Interviewer: The target is a DUF3179 domain-containing protein from Streptomyces: MLARDRSGRLADKDVVVGVRRGPHRLAISKERIEREGSVRAELGGAPVTVRWDRNLGTARSARDSDRDPAEAFDAMWFAWYAFYPDTRVLP

The starting nanobody, numbered sequentially, is: QVQLQESGGGLVQAGGSLRLSCAVSGIIVRYATTYWYRQAPGKQRELVAIIPNLGRTKYADSAKGRFTISRDNTKNTVYLQMDNLKPEDTAVYYCNALRRYSSYWGQGTQVTVSS

Predicted complex (target, then binder):
């Protein structure tokens, strides 16, 4: 029952950091975040930043303002897409 | 060496409950995203529930309101509590853990729900 992304944006077994804030969803390649140290994007009309945490071996959402913090967690791309097919994607 | 071992499956009457366990060694389950999947005979494996390394649990529509995923970091174990079981829940249930860039599978535990 898993929907599949056929766009080729990411491979099914690629690891993303999935970001959620309210109804808005963003998947960012985990390798990109590790490589760049941090990634800033727009999500639902407001910025979100995720930063690499070497001790955790993953990214955490950074506090951008007094807004509610975004939730960020590791997922395989196929699992994230199956739950959130309308997700934005940063490969 | 990473190992995942599911247990707690069995035969249960419709309307009953089971609690599955996924005992993990070789990685710290607190830092992993852990999934429960199931596969019925002749069907593709389907995602049931997620407990992320960070944040809130997620459920497939078929499981929402009936199943609960949880984690005990002291025992390095992830659970799936299954309530109000139905014959269509009959499947082999697998846990899967994602840590860093690798995922690891258990061998599965059979759940059979009779009417």
């Amino acid at each position: 029952m898993l929907a599949r992304d056929r766009s080729g944006r990411l491979a099914d077994k690629d690891v993303v950091v999935g970001v959620r804030r309210g109804p808005h969803r963003l998947a960012i390649s985990k390798e990109r975040i590790e490589r760049e140290g941090s990634v800033r994007a727009e999500l639902g009309g407001a910025p979100v930043t995720v930063r690499w945490d070497r001790n955790l071996g993953t990214a955490r959402s950074a506090r951008d303002s007094d807004r509610d913090p975004a939730e960020a967690f590791d997922a395989m791309w196929f699992a994230w897409y199956a739950f959130y097919p309308d997700t934005r994607v940063l490969p | 060496q990473v190992q995942l071992q599911e247990s707690g499956g069995g035969l249960v009457q419709a309307g009953g409950s089971l609690r599955l366990s996924c005992a993990v060694s070789g990685i710290i389950v607190r830092y992993a995203t852990t999934y429960w999947y199931r596969q019925a005979p002749g069907k593709q494996r389907e995602l049931v529930a997620i407990i992320p390394n960070l944040g809130r649990t997620k459920y497939a529509d078929s499981a929402k309101g009936r199943f609960t995923i949880s984690r005990d970091n002291t025992k390095n174990t992830v659970y799936l509590q299954m309530d109000n079981l139905k014959p269509e829940d009959t499947a082999v249930y697998y846990c899967n853990a994602l840590r860093r860039y690798s995922s690891y599978w258990g061998q599965g535990t059979q759940v059979t729900v009779s009417s």

Designer: Every structure and binding outcome here is a computed prediction, not a measurement.

Interviewer: Does P52→I in the binder do anything to binding?

Designer: Yes, it is predicted to weaken it greatly. This CDR2 proline rests against target F73, and with isoleucine no reliable pose emerges. The branched side chain may fit poorly there.

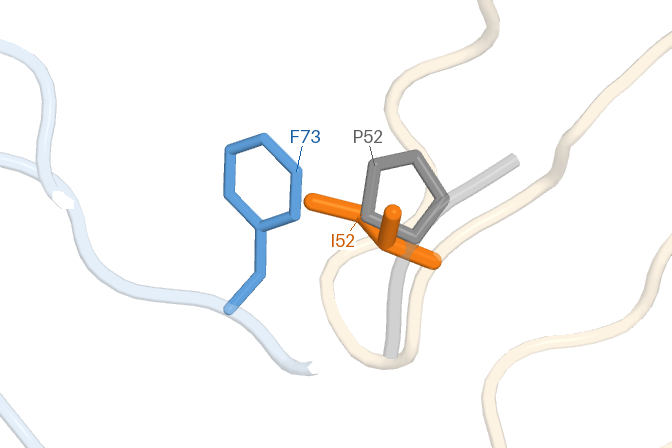
P52→I beside target F73, with the old side chain gray, the new one orange and target residues blue. These views use one predicted model apiece and draw its polar contacts as dashes; the text follows the consensus of the predictions, so the two can differ.

Interviewer: What happens to binding with I50→A/P52→S/L54→M?

Designer: It likely goes down, and the pose becomes uncertain. In CDR2, I50 and P52 meet target F83 and F73, while L54 only grazes the surface. Smaller side chains may leave those rings uncovered, though no single substitution can be blamed.

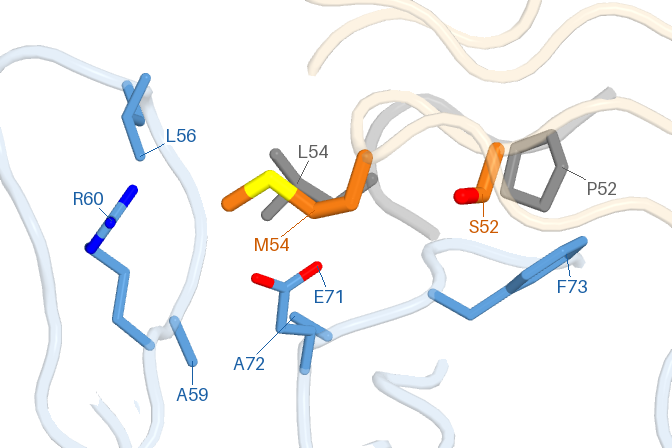
L54→M and P52→S near target L56, E71, A72 and F73.

Interviewer: Does I50→V/Y101→G hurt or help?

Designer: It hurts badly in the prediction, leaving no dependable pose. Y101 in CDR3 lies against target V15, K30 and E31 and hydrogen-bonds to E34. Glycine gives up that whole side chain, while valine shortens the reach toward target F83.

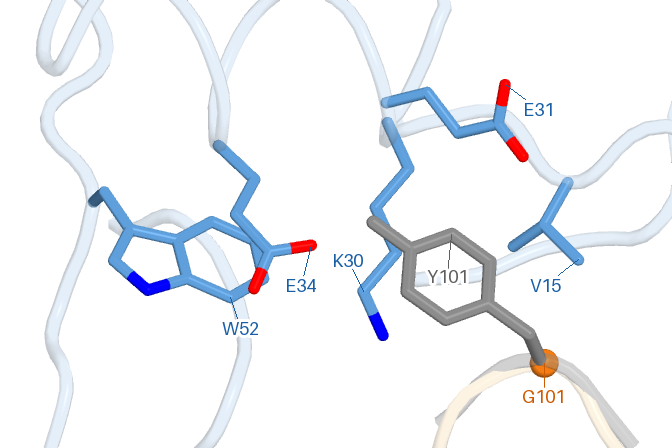
Y101→G, overlaid on the earlier pose, near target V15, K30, E31 and E34.

Interviewer: Does N53→Q gain or lose affinity?

Designer: It loses predicted affinity. N53 hydrogen-bonds to the backbone of target D74, whereas the longer glutamine leans against target T58. Binder Y35 switches its bond from target M76 to D74, and new contacts elsewhere apparently don't compensate.

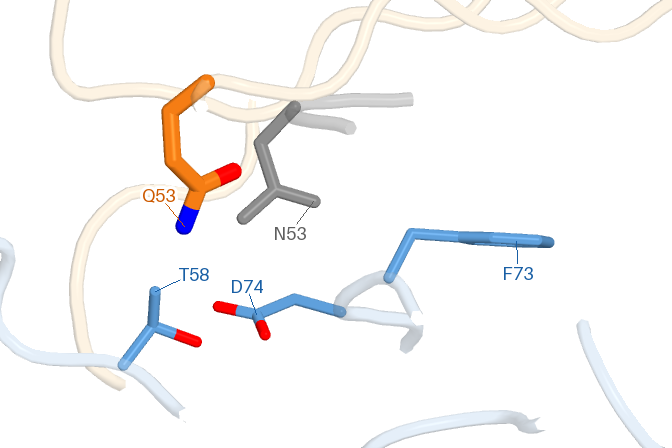
N53→Q with target T58, F73 and D74.

Interviewer: Would ordering N53→Y give me a better binder?

Designer: No, I'd expect a much worse one, with no trustworthy pose. Together with the glutamine result, this suggests that the backbone at target D74 suits asparagine's short amide.

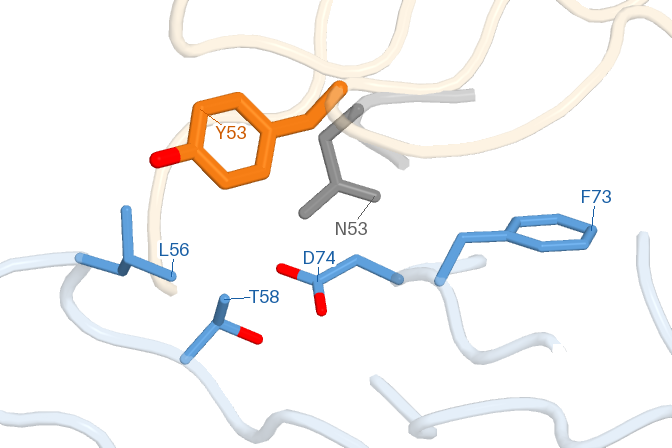
N53→Y with target L56, T58, F73 and D74.

Interviewer: Does K58→M change binding at all?

Designer: Yes, it strengthens predicted binding and becomes the best design so far. This CDR2 lysine forms a salt bridge with target E71 but sits near the positive R20. Methionine keeps the contacts with target R20, F73 and F83 and adds Y84. Removing the repulsion and covering aromatic surface probably outweigh the lost bridge.

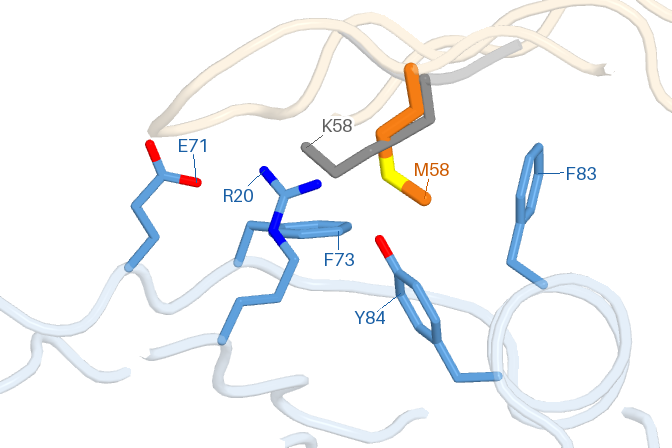
K58→M among target R20, E71, F73, F83 and Y84.

Interviewer: With that carried forward, what happens with Y35→N/L98→M?

Designer: Binding likely drops. In CDR1, Y35 bonds to the backbone of target M76 and touches A79, but asparagine holds no lasting contact. In CDR3, methionine keeps leucine's partners, target V15 and D74 through M76, so I suspect the lost tyrosine.

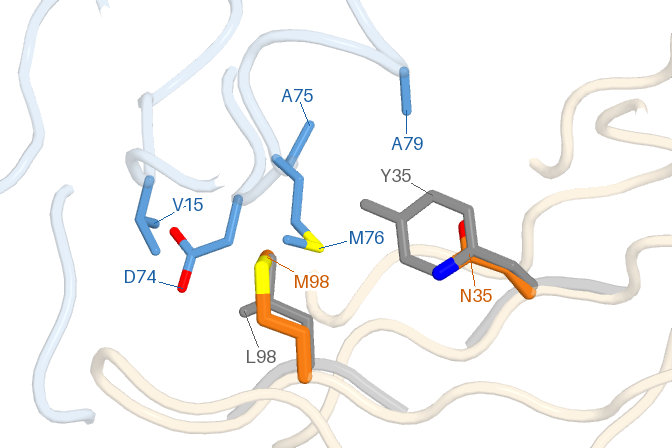
L98→M and Y35→N with target V15, D74, A75, M76 and A79.

Interviewer: Say whether R56→F hurts or helps.

Designer: It is predicted to hurt. This CDR2 arginine makes a salt bridge with target E71 and backbone hydrogen bonds to E71 and R20. Phenylalanine merely rests against E71, and its rigid ring may suit this charged patch poorly.

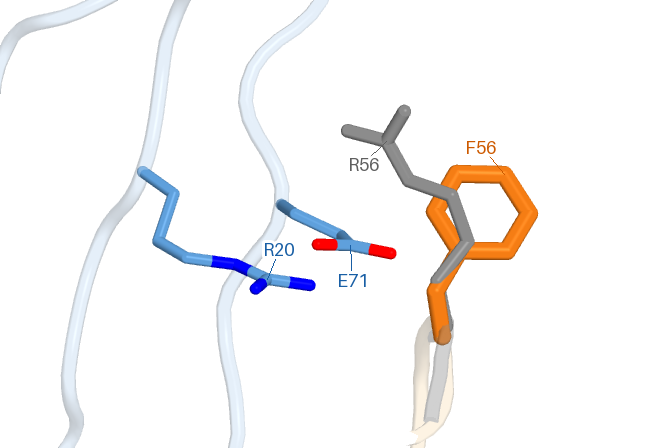
R56→F beside target R20 and E71.

Interviewer: Does R56→Y/R100→W gain or lose affinity?

Designer: It loses affinity in the model. Tyrosine likewise retains only a touch on target E71. In CDR3, tryptophan preserves the backbone bond to target K30 and adds contact with G57, without rescuing the variant.

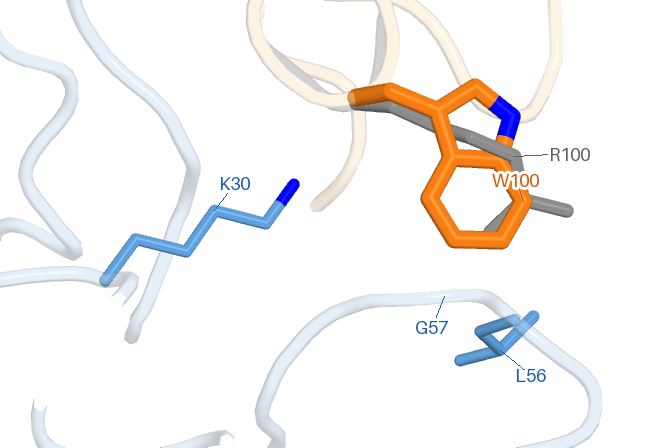
R100→W with target K30, L56 and G57.

Interviewer: Would R56→L give me a better binder?

Designer: No, an equivalent one is predicted, so it isn't kept. Leucine also touches only target E71, which suggests the salt bridge is dispensable, perhaps offset by repulsion from target R20. The contacts don't explain why leucine fares better than the rings.

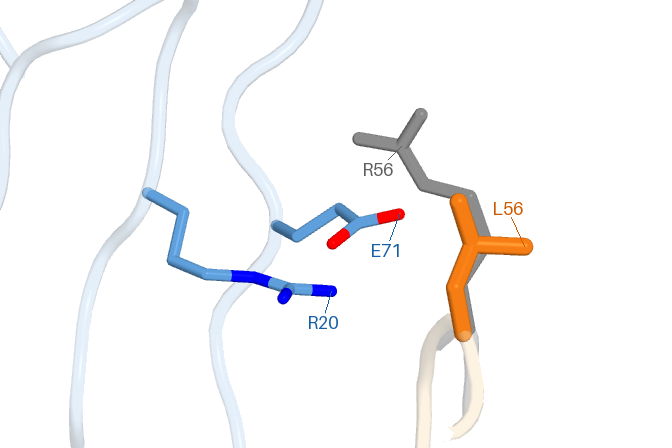
R56→L beside target R20 and E71.

Interviewer: Does Y35→R/R100→P do anything to binding?

Designer: Yes, predicted binding weakens sharply, with no credible pose. Arginine brings charge to the nonpolar patch at target M76 and A79. Proline lacks a backbone NH and restricts the loop, which could disrupt the bond to target K30.

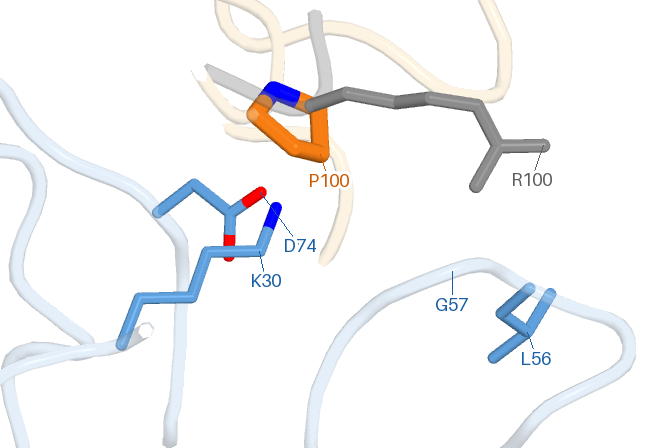
R100→P, overlaid on the earlier pose, near target K30, L56, G57 and D74.

Interviewer: What happens with P52→F/R56→L/Y101→F?

Designer: Binding likely goes up, making this the best design so far. F52 keeps the contact with target F73, and the binder's L56 now lies against target R20 and F73, which binder M58 leaves. F101 gives up the hydrogen bond to target E34 and the V15 contact, but nestles against K30, E31, E34 and W52. Better nonpolar packing is plausible, though the credit can't be divided.

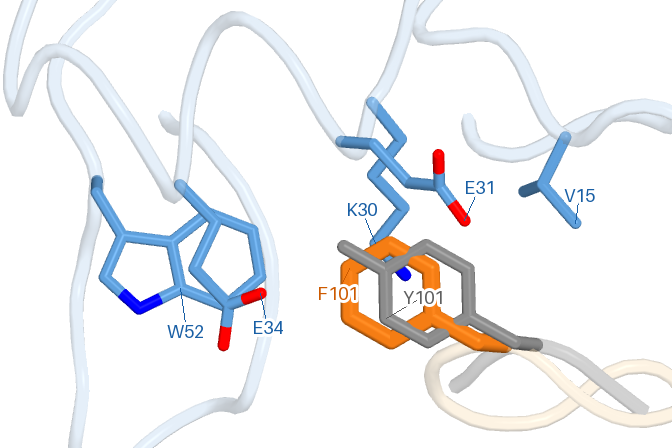
Y101→F among target V15, K30, E31, E34 and W52.

Interviewer: From that design, does F52→R/F101→V hurt or help?

Designer: It hurts greatly in the prediction, and the pose is unresolved. Arginine puts a charge beside target F73, and valine is probably too short to span the helix at target K30 through E34 and reach W52.

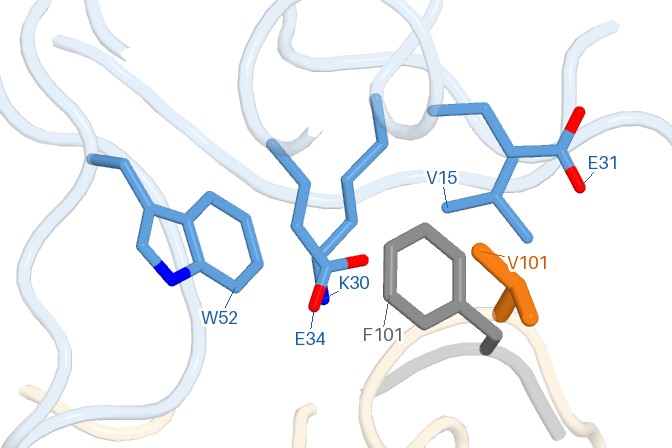
F101→V among target V15, K30, E31, E34 and W52.

Interviewer: Tell me whether I50→V/F52→D/R99→G gains or loses affinity.

Designer: It loses a great deal of predicted affinity, with no settled pose. Valine offers target F83 less surface, and aspartate is a poor partner for F73. Glycine may loosen CDR3 where R99 bonds to the backbone of target L56. Any of these could contribute.

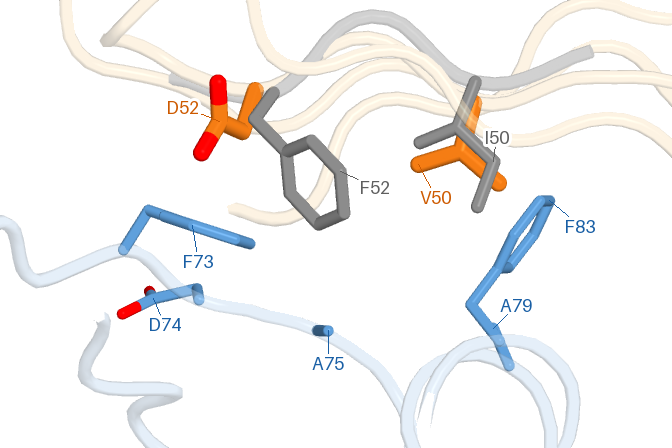
F52→D and I50→V with target F73, D74, A75, A79 and F83.

Interviewer: Would ordering Y31→R/L98→M/R100→Q get me a better binder?

Designer: No, I'd expect a far worse one. Y31 in CDR1 covers target L56, which arginine only brushes, and binder R99 loses its bond to that residue. Methionine keeps leucine's contacts, while glutamine holds target K30 but leaves G57. Losing the grip around target L56 may be the main cost.

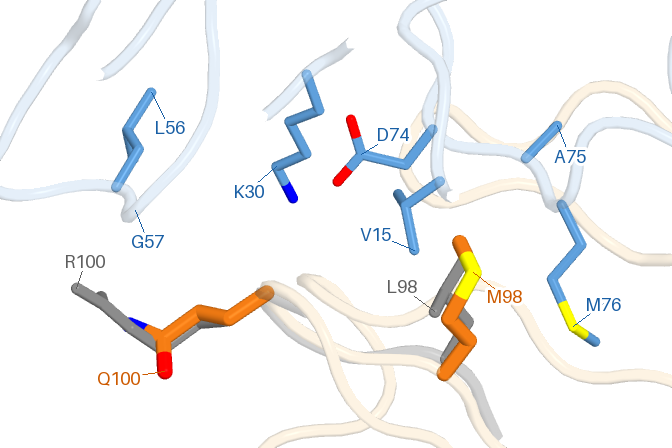
L98→M and R100→Q with target V15, K30, L56, G57 and D74 through M76.

Interviewer: Does Y59→L/N96→H/R100→Y affect binding?

Designer: Yes, it is predicted to weaken it. Binder positions 59 and 96 only skim target F83 and M76, before and after, and tyrosine keeps arginine's contacts with target K30 and G57. Binder Y35 loses its packing against target M76, but the contacts otherwise explain little.

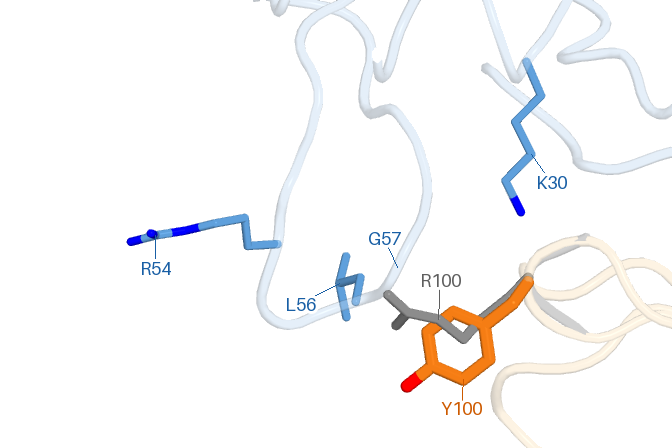
R100→Y with target K30, R54, L56 and G57.

Interviewer: What happens to binding with L54→K/S103→E?

Designer: It likely rises, and this becomes the best design so far. Lysine keeps leucine's contact with target F73 and adds a hydrogen bond to the backbone of A72. In CDR3, serine hardly meets the target, whereas glutamate forms a salt bridge with its K13. Either new polar contact could account for the gain.

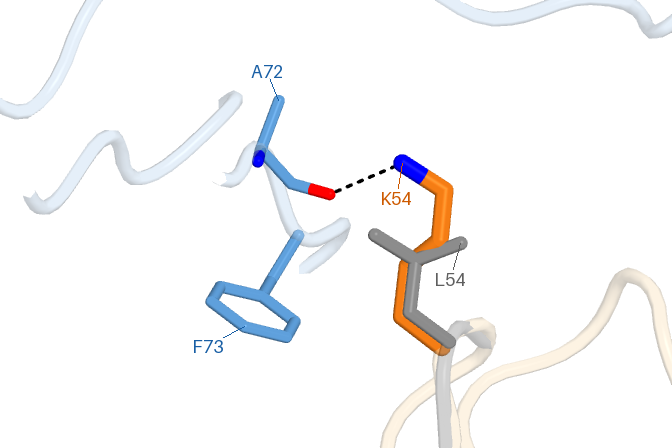
L54→K beside target A72 and F73.

Interviewer: On that design, does I50→G/Y59→F/L98→M hurt or help?

Designer: It is predicted to hurt severely. Glycine abandons I50's contact with target F83, which position 59 still only skims. Methionine keeps leucine's partners and adds target D74. The gap at position 50 is the likeliest cause, though it isn't isolated.

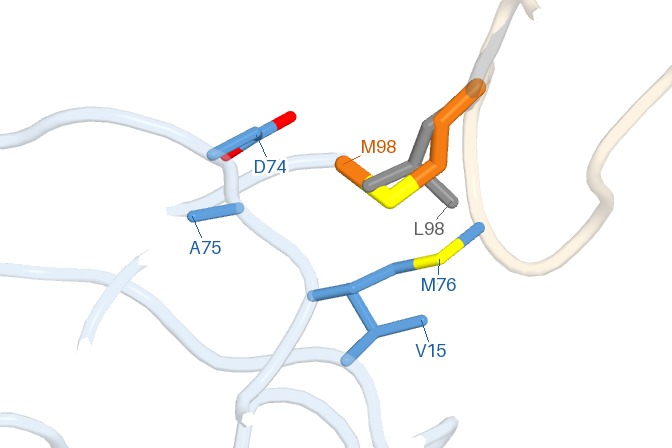
L98→M with target V15, D74, A75 and M76.

Interviewer: Which design is best overall?

Designer: The one carrying P52→F/L54→K/R56→L/K58→M/Y101→F/S103→E, predicted to bind far better than the start, with a confidently modelled interface: QVQLQESGGGLVQAGGSLRLSCAVSGIIVRYATTYWYRQAPGKQRELVAIIFNKGLTMYADSAKGRFTISRDNTKNTVYLQMDNLKPEDTAVYYCNALRRFSEYWGQGTQVTVSS

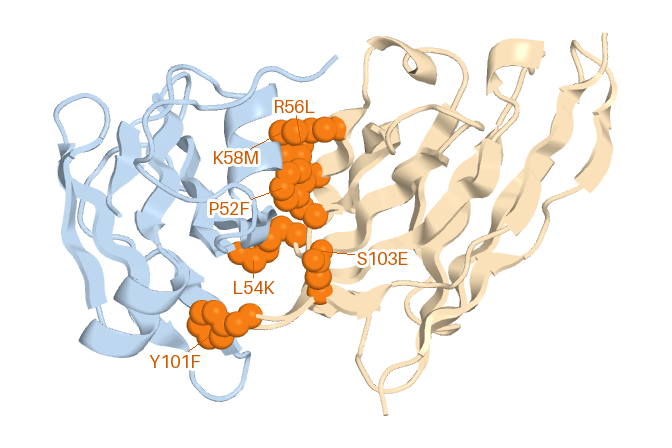
The final complex, with the target pale blue, the binder pale orange and the changed side chains as orange spheres.

Interviewer: What does this target want from a binder?

Designer: The predictions favor nonpolar cover for target F73, F83 and Y84, supplied by binder I50, F52, L56 and M58. They favor hydrogen bonds to the exposed backbone of the target's A72 to M76 strand, from binder T33, Y35, K54 and the short amide of N53.

Elsewhere they favor binder Y31 and R99 holding target L56, leucine at 98 against target V15 and M76, an aromatic ring at 101 along the K30 helix, and glutamate at 103 near target K13.

They disfavor larger residues at binder position 53, isoleucine at 52 and rings at 56. Variants that shrink 50 or 101, replace Y31 or Y35, or put charge at 52 also fare poorly, although those substitutions always come with others.